# Side-chain preferences at the helical face of a DRTGG domain

A tryptophan presents its broad indole ring at one edge of a mostly helical site on the target, a DRTGG domain-containing protein from Eubacteriales. An 80-residue minibinder is modelled against this site. All structures, and every verdict on whether binding rises, falls or holds, come from computation rather than measurement.

Target sequence, possibly one domain of the protein: MTNLELEGLGFVPAGPVPEHEVTGGFCCDLLSWAMSRCTEGKVWFTVMGNINTVAVASLADAAAVVLCQEATWMPDALERAAQQGVALFTTDLPAYEAALVLARRLGQL

Starting binder: SSIEEQLAAAIVVVVREHLDHLRSPEAKLYPAKDHREVLETLKRFAKRYENYFTPEQRAAVKEMLEKSEKIVKEFEAAEQ

Modelled complex:
Amino acid sequence: MTNLELEGLGFVPAGPVPEHEVTGGFCCDLLSWAMSRCTEGKVWFTVMGNINTVAVASLADAAAVVLCQEATWMPDALERAAQQGVALFTTDLPAYEAALVLARRLGQL
Amino acid sequence: SSIEEQLAAAIVVVVREHLDHLRSPEAKLYPAKDHREVLETLKRFAKRYENYFTPEQRAAVKEMLEKSEKIVKEFEAAEQ
């Protein structure tokens, strides 16, 4: 599975989607813990829609970031994501429900 | 600023967030190994981007990582 398929699960792209393989998810609202654990192949489910979220995803090589609970990406975060090659999405779902959608698709339930 | 300078600035923010977390009551809810793993990750990124920090950012990151190391060592010692 790749992050190009995330739209088919109901996650709305917030800009260009550079292709990454998807192997799992990570739910976290701490930048430091995400930097350590939300690495290659992980889709990051969070409510933090700022430039620091984008930078952490870039440094950790996350497959995507899904901003949950109807939150919106800050405009400067969208610009930085395009520059840094980070795939951003939104969802109306809370993080747990969004992570379950992905886990079901990956056969991890 | 360059992409590297943007990422360096974010590393400063993340190092500060981790130190604040280590100082919080919530830090005691986690094993010391979890704090150590995060700290070592931050050290690797700070080293990788060391040439992209301003002098002020470099001094701040150095000080914060030293403080974080002290706290993580205290958690490790308490678990032995």
């Amino acid at each position: 599975m790749t992050n190009l398929e995330l739209e088919g699960l109901g996650f709305v792209p917030a800009g260009p989607v550079p292709e990454h393989e998807v192997t799992g998810g990570f739910c976290c609202d701490l930048l430091s813990w995400a930097m350590s654990r939300c690495t290659e192949g992980k889709v990051w489910f969070t409510v933090m829609g700022n430039i620091n979220t984008v930078a952490v995803a870039s440094l950790a090589d996350a497959a995507a970031v899904v901003l949950c609970q109807e939150a919106t990406w800050m405009p400067d975060a969208l610009e930085r994501a395009a520059q840094q090659g980070v795939a951003l999405f939104t969802t109306d779902l809370p993080a747990y429900e969004a992570a379950l959608v992905l886990a079901r698709r990956l056969g991890q339930l | 600023s360059s992409i590297e300078e943007q990422l360096a600035a974010a590393i400063v923010v993340v190092v500060r967030e981790h130190l604040d977390h280590l100082r919080s009551p919530e830090a005691k809810l986690y094993p010391a190994k979890d704090h150590r793993e995060v700290l070592e990750t931050l050290k690797r990124f700070a080293k990788r981007y060391e040439n992209y920090f301003t002098p002020e950012q470099r001094a701040a990151v150095k000080e914060m990582l030293e403080k974080s190391e002290k706290i993580v060592k205290e958690f490790e010692a308490a678990e032995q």

The target's tryptophan, W33, lies near a nonpolar stretch formed by L31, M35, A55, V56 and L59. The serines S32 and S36 offer hydrogen bonds, while R37 and R80 place positive charge on the flanks. The binder meets this surface with helices 1 and 3 and a loop. Each mutant is built from, and compared with, the best design so far, called the working design.

## Helix 1 along the nonpolar stretch

The first mutant combines V14E, E17N and F45D, and it underperforms the starting design in silico by a wide margin. Originally, the binder's V14 rests against target L31, S32 and M35, its F45 covers M35 and L59, and its E17 hydrogen-bonds to S32 and the backbone of L31 and S32. The mutant has no reliable pose, so new contacts cannot be read. Burying acids against nonpolar groups and shortening the hydrogen-bonding side chain are both plausible costs.

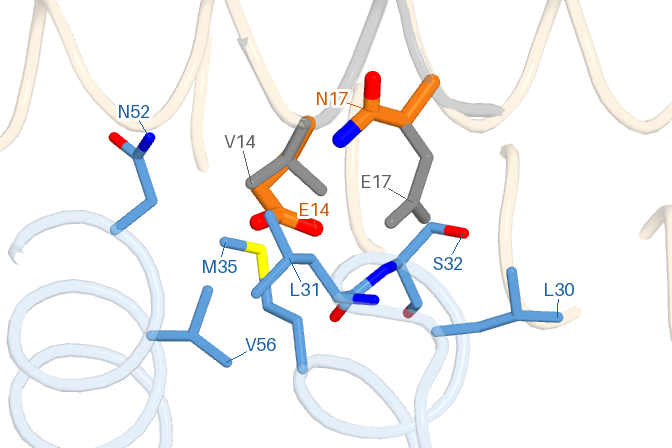
V14E and E17N, overlaid on the earlier pose near target L31, S32 and M35, with old side chains gray, new ones orange and target residues blue. These views use one predicted model apiece and draw its polar contacts as dashes; some don't hold up in repeat predictions, and the text doesn't count them.

Q6L, L7K and T41L together are predicted to weaken binding greatly. The leucines at binder positions 6 and 41 keep their neighbours but cannot form the hydrogen bonds to target Q84 and S36. Binder K7 retains target L59 but leaves A55, and binder I11 slips off L59. The mutant seems to mismatch the surface both ways, removing polar partners while adding charge to a nonpolar patch.

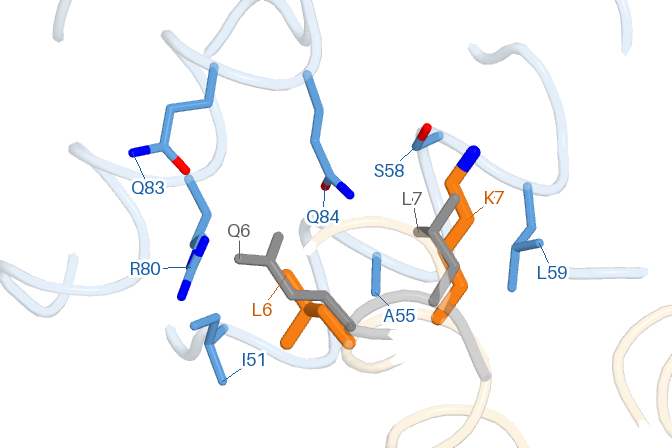
L7K and Q6L beside target A55, L59, R80 and Q84.

With E4P and E50D, the binder outperforms the working design in silico, and both replacements are carried forward. Neither position touches the target steadily, before or after, although binder Q6 gains a hydrogen bond to target Q83. Proline may settle the start of helix 1, but the contacts offer no direct explanation.

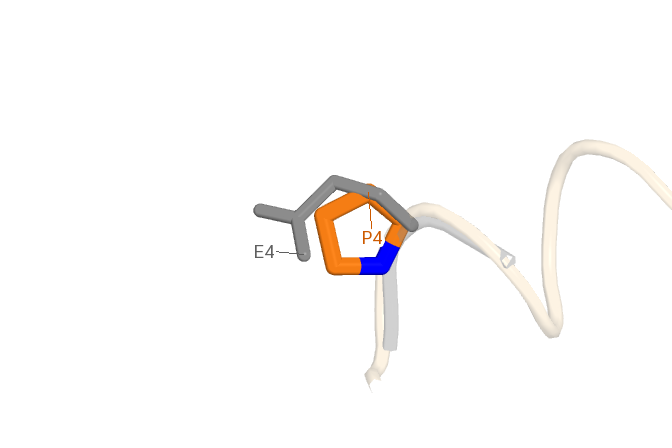
E4P, with no target residue near enough to be drawn.

## Around the target's M35 and the serines

The next mutant, I11E, T41I and F45L, is predicted to bind far more weakly. In the working design, binder I11 and F45 both lean on target L59, and binder T41 hydrogen-bonds to S36. No dependable complex emerges for the mutant. A carboxylate facing leucine and the loss of the threonine hydroxyl are reasonable suspects, though their effects cannot be separated.

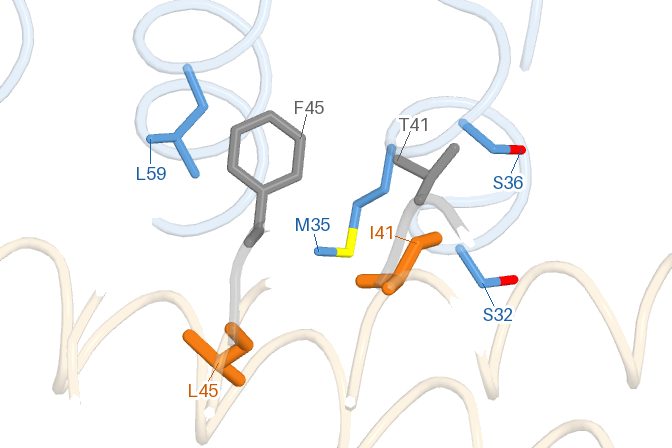
T41I and F45L with target S32, M35, S36 and L59.

Combining I11F, D34G, T41D and L42M gives a mutant that underperforms heavily in silico. Binder F11 meets target M35 instead of L59, and G34 has no side chain to lay against W33. Binder D41 still bonds to target S36 but leaves M35, and the bond from binder Q6 to Q83 disappears. New contacts from binder M42 to target S32, and binder H21 to target L30, do not compensate. Threonine may suit position 41 because it offers both a hydroxyl and a methyl group.

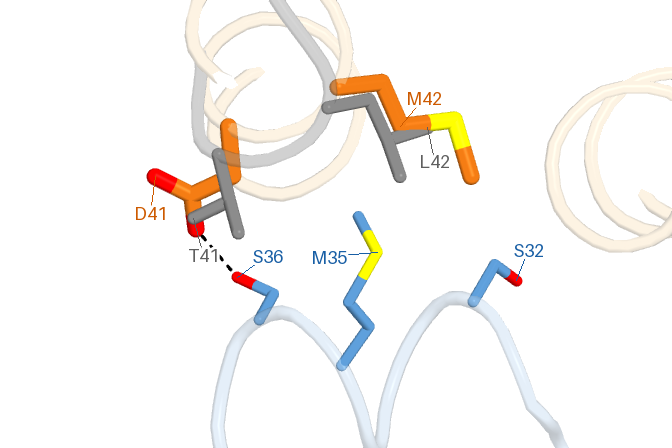
T41D and L42M facing target S32, M35 and S36.

A large predicted loss of binding follows V13S and E17V. Binder S13 only grazes target N52, against which valine sat. Binder V17 gives up all the glutamate's steady contacts, including its bonds to target L31 and S32, and binder T41 loses its bond to S36. A carboxylate is well suited to accepting hydrogen bonds from backbone amides and a serine hydroxyl, so its removal is the likelier cause.

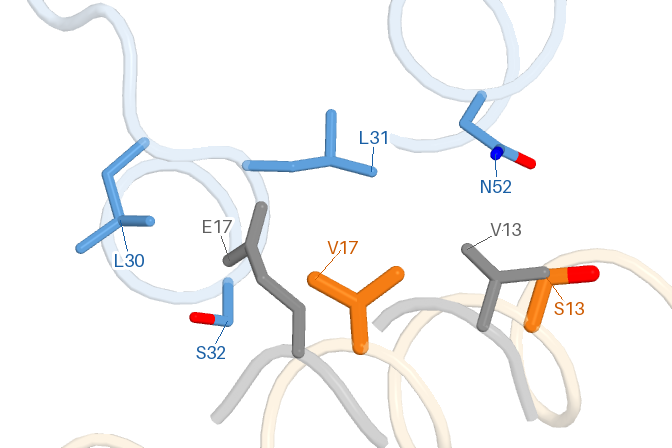
E17V and V13S near target L30, L31, S32 and N52.

## The tryptophan edge and the L59 patch

H18G, H21F and Y30L are jointly predicted to strengthen binding, and all three enter the working design. Where histidine only brushed target L30 and W33, binder F21 now lies against both. The binder's new L30 keeps the tyrosine's contact with W33, G18 largely withdraws from target S32, and binder V38 gains S36. A nonpolar ring covering leucine and indole is an attractive explanation, although no mutant isolates it.

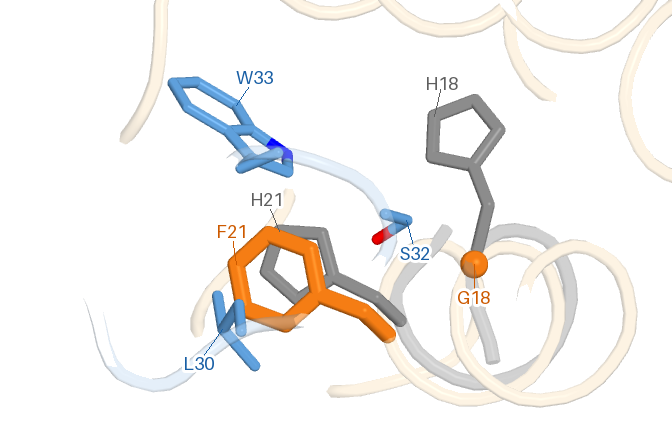
H21F and H18G next to target L30, S32 and W33.

The mutant carrying L7M, I11L, F45Y and Y49N underperforms in silico. Binder M7 and Y45 keep their predecessors' partners, but L11 shifts from target L59 to M35, and N49 loses L59. Binder Q6 exchanges its bond to target Q83 for one to R80, and binder L42 reaches S32. Thinner cover over L59 may account for the decline.

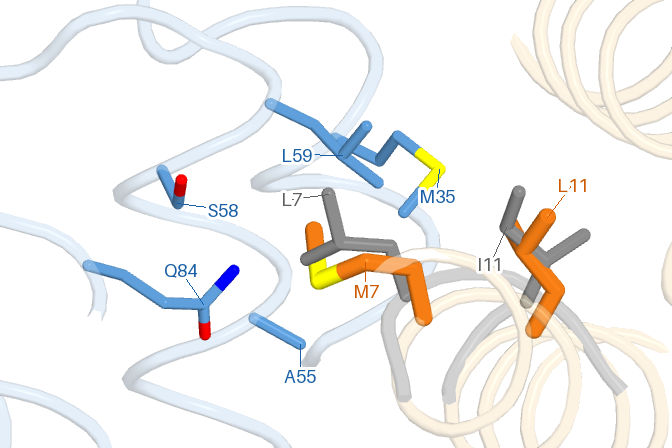
L7M and I11L among target M35, A55 and L59.

F21V with F45W leaves predicted binding essentially unchanged, so the working design stays. Binder V21 holds target L30 but no longer reaches W33, while W45 covers M35 and L59 as phenylalanine did. Unless the two effects cancel, a ring at position 21 is dispensable and position 45 has room to spare.

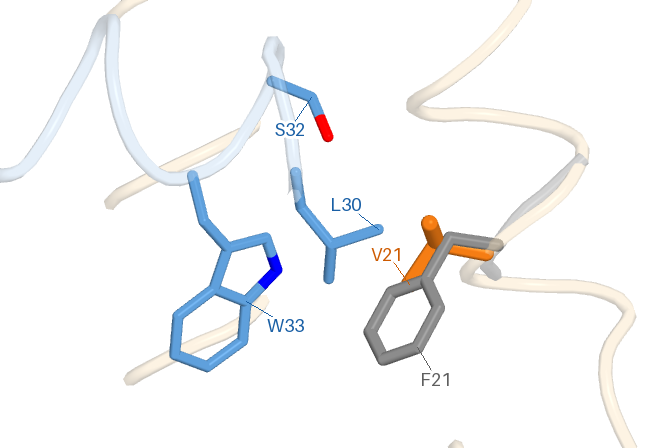
F21V alongside target L30, S32 and W33.

Pairing E17Q with F21G is predicted to weaken binding. Binder Q17 preserves the backbone bonds to target L31 and S32, but loses the other bond to S32 and the contact with L30. Binder G21 leaves both target L30 and W33. Unlike the valine mutant, this one uncovers target L30, which may matter alongside the lost carboxylate.

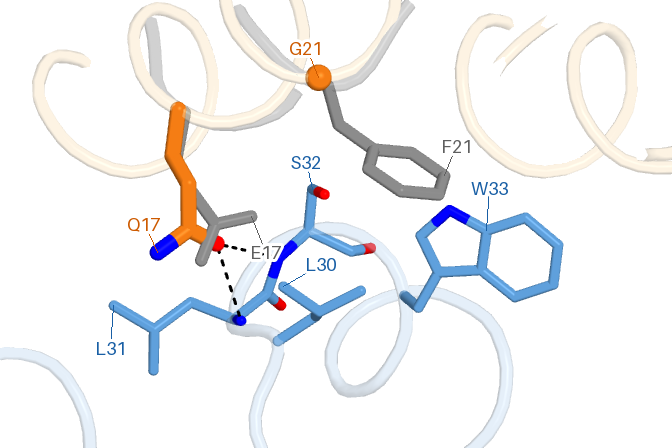
E17Q and F21G with target L30, L31, S32 and W33.

## The arginine flanks and the surface between them

L7D and D34E produce a mutant that underperforms severely in silico. Binder D7 forms a salt bridge with target R80 but leaves A55, while binder Q6 loses its bonds to Q83 and Q84 and binder I11 loses L59. Binder E34 keeps W33 and the salt bridge to target R37, adding a backbone hydrogen bond. Both charges tried at position 7 thus accompany lost packing, suggesting that an ion pair is a poor substitute for leucine there.

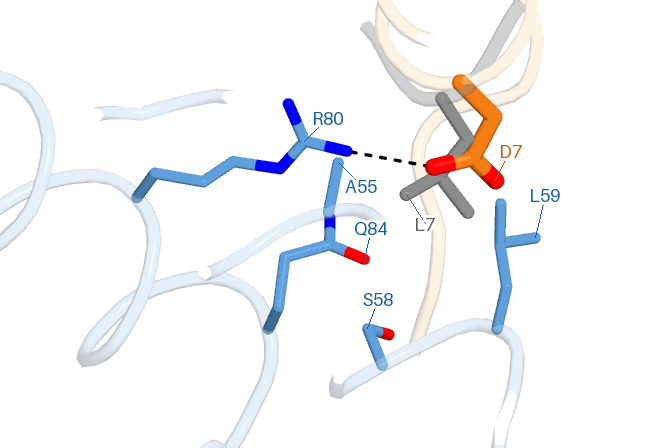
L7D near target A55, L59, R80 and Q84.

The combination V13A, V14I, F45H and Y49F performs about level with the working design in silico and is not kept. Binder I14 extends the valine's contacts to target V56, while H45 and F49 retain the old partners. Binder A13 scarcely reaches target N52, and binder I11 loses L59. Gains and losses may balance, and the result supports position 17 as the main problem in the earlier V13S and E17V mutant.

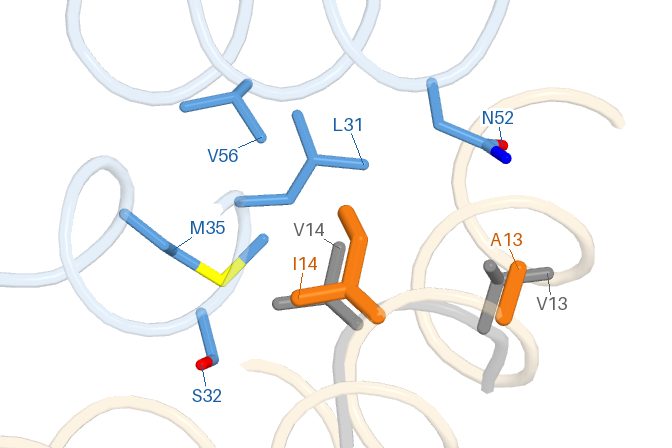
V14I and V13A beside target L31, M35, N52 and V56.

Predicted binding weakens with Q6E and E37Q. Binder E6 gains a salt bridge to target R80 at the expense of the bonds to Q83 and Q84. Binder Q37 trades a salt bridge with target R37 for a hydrogen bond and packing. The arginines appear not to be interchangeable, since moving an acid from one to the other carries a net cost.

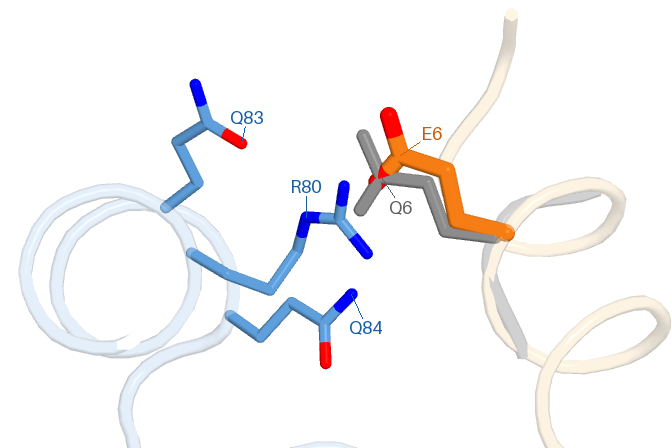
Q6E facing target R80, Q83 and Q84.

A mutant with D34E, V38I, K43E and F75M underperforms in silico. Binder E34 keeps its hold on target W33 and R37, and I38 retains S32 and W33 while exchanging S36 for R37. Binder positions 43 and 75 have no steady target contact in either form. These small shifts do not clearly explain the loss, which could arise within the binder's fold.

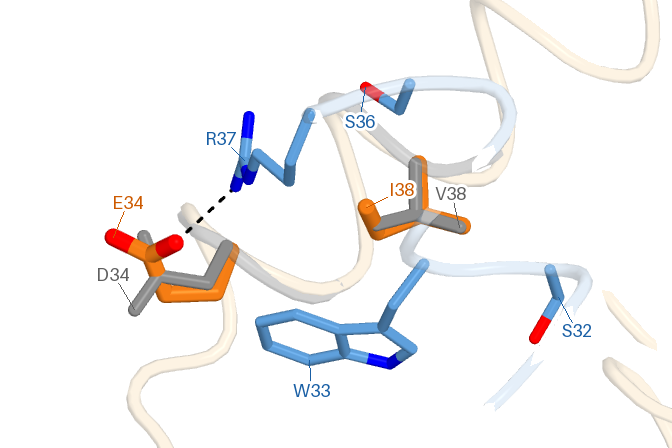
V38I and D34E against target S32, W33, S36 and R37.

I3L, Q6R, I11P and L30I are together predicted to weaken binding sharply. Binder R6 brings positive charge close to target R80 and forfeits the glutamine's bonds, and L3 loses Q84. Both P11 and L7 of the binder leave target L59, and its V38 leaves S36, although I30 stays on W33 and L42 gains S32. Charge repulsion and a proline well inside helix 1 probably unseat this end of the interface.

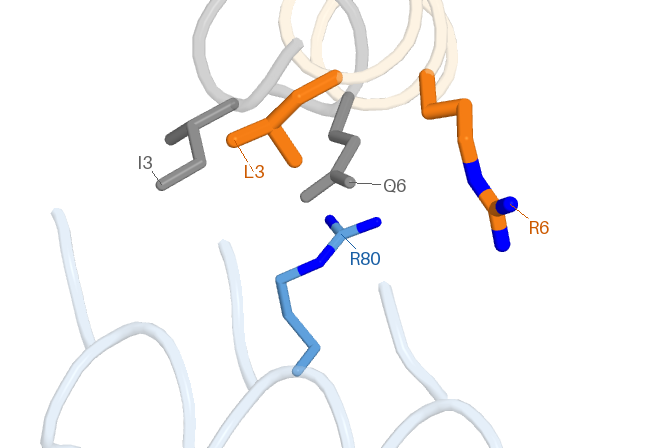
Q6R and I3L near target R80, with the earlier binder overlaid on the new pose.

## Facing the target's S32 and M35

L42E and F45A have little net effect on predicted binding, and the working design is retained. Binder E42 touches target M35 as leucine did, A45 keeps M35 but loses L59, and binder D34 packs closer to R37. Since alanine, histidine and tryptophan all appear at position 45 in level mutants, its size seems to matter little.

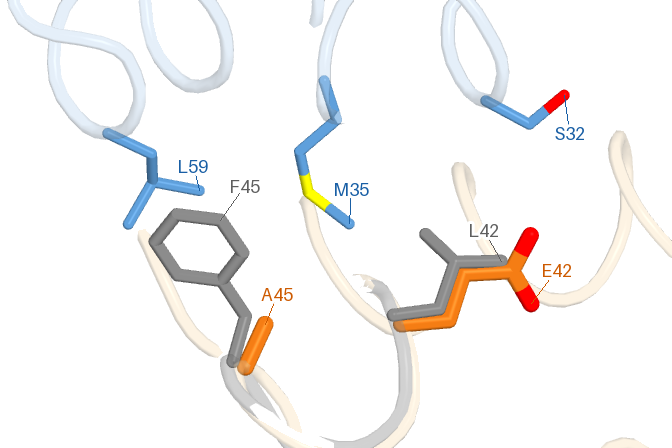
F45A and L42E with target S32, M35 and L59.

The mutant bearing V14T, L29R, L30P and E66A outperforms the working design in silico and takes its place. Binder T14, similar in shape to valine, keeps target L31, S32 and M35, and binder P30 stays on W33. Binder positions 29 and 66 remain without steady contacts, while D34 adds packing on target R37 and L42 on S32. Proline may stiffen the loop, but the contacts single out no cause.

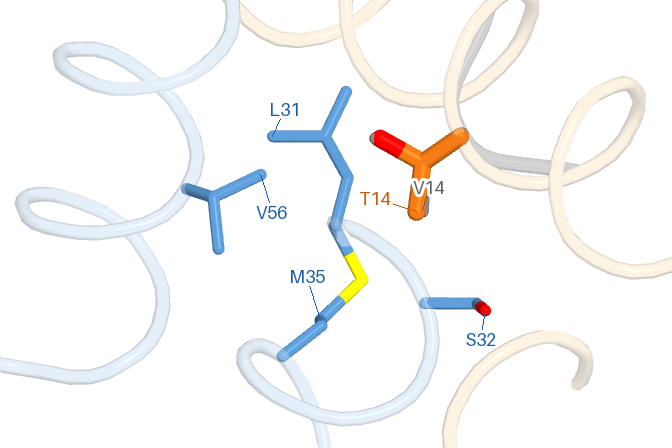
V14T among target L31, S32, M35 and V56.

T14Y, H35Y and L42Y lead to a steep predicted fall in binding. Beforehand, binder T14 fits against target L31, S32 and M35, binder L42 meets S32, and binder H35 just skims W33. The mutant cannot be placed with confidence. Tyrosines probably overfill the space around S32, particularly at position 14.

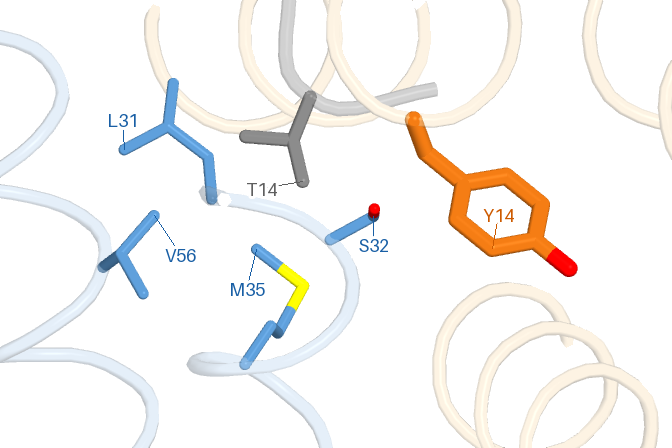
T14Y overlaid on the earlier pose, near target L31, S32, M35 and V56.

## The interface as a whole

The best design carries E4P, V14T, H18G, H21F, L29R, Y30P, E50D and E66A relative to the start. It far outperforms the starting binder in silico, and its interface is modelled with confidence.

Final binder: SSIPEQLAAAIVVTVREGLDFLRSPEAKRPPAKDHREVLETLKRFAKRYDNYFTPEQRAAVKEMLAKSEKIVKEFEAAEQ

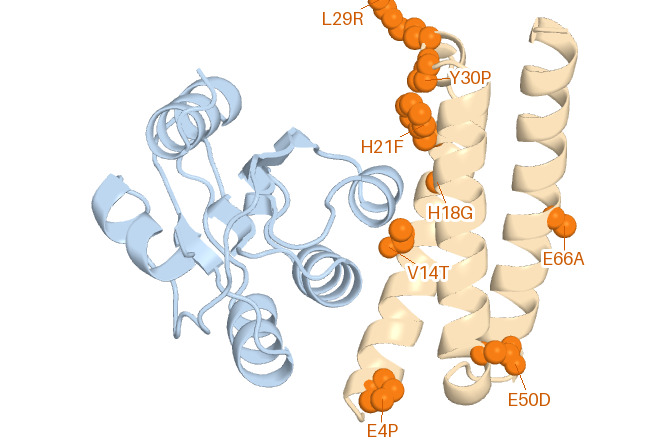
The final complex, with the target pale blue, the binder pale orange and side chains that differ from the start shown as orange spheres.

Although these preferences are inferred from combined replacements, the predictions favor a compact, uncharged centre with well-placed polar partners. Binder L7 and I11 supply aliphatic cover for the target's A55 and L59 patch, and position 14 takes a compact branched residue, such as threonine, valine or isoleucine, against L31, S32 and M35. The favored hydrogen bonds run from binder E17 to target L31 and S32, from T41 to S36, and from Q6 to Q83 and Q84.

At the tryptophan edge, the models favor nonpolar side chains at binder positions 21, 30 and 38, with the acids D34 and E37 facing target R37. Position 45 accepts a range of sizes. The predictions argue against charge at binder positions 7, 11 and 14, a large ring at 14, proline at 11, positive charge beside target R80, and nonpolar replacements that remove the hydrogen bonds of positions 6, 17 and 41.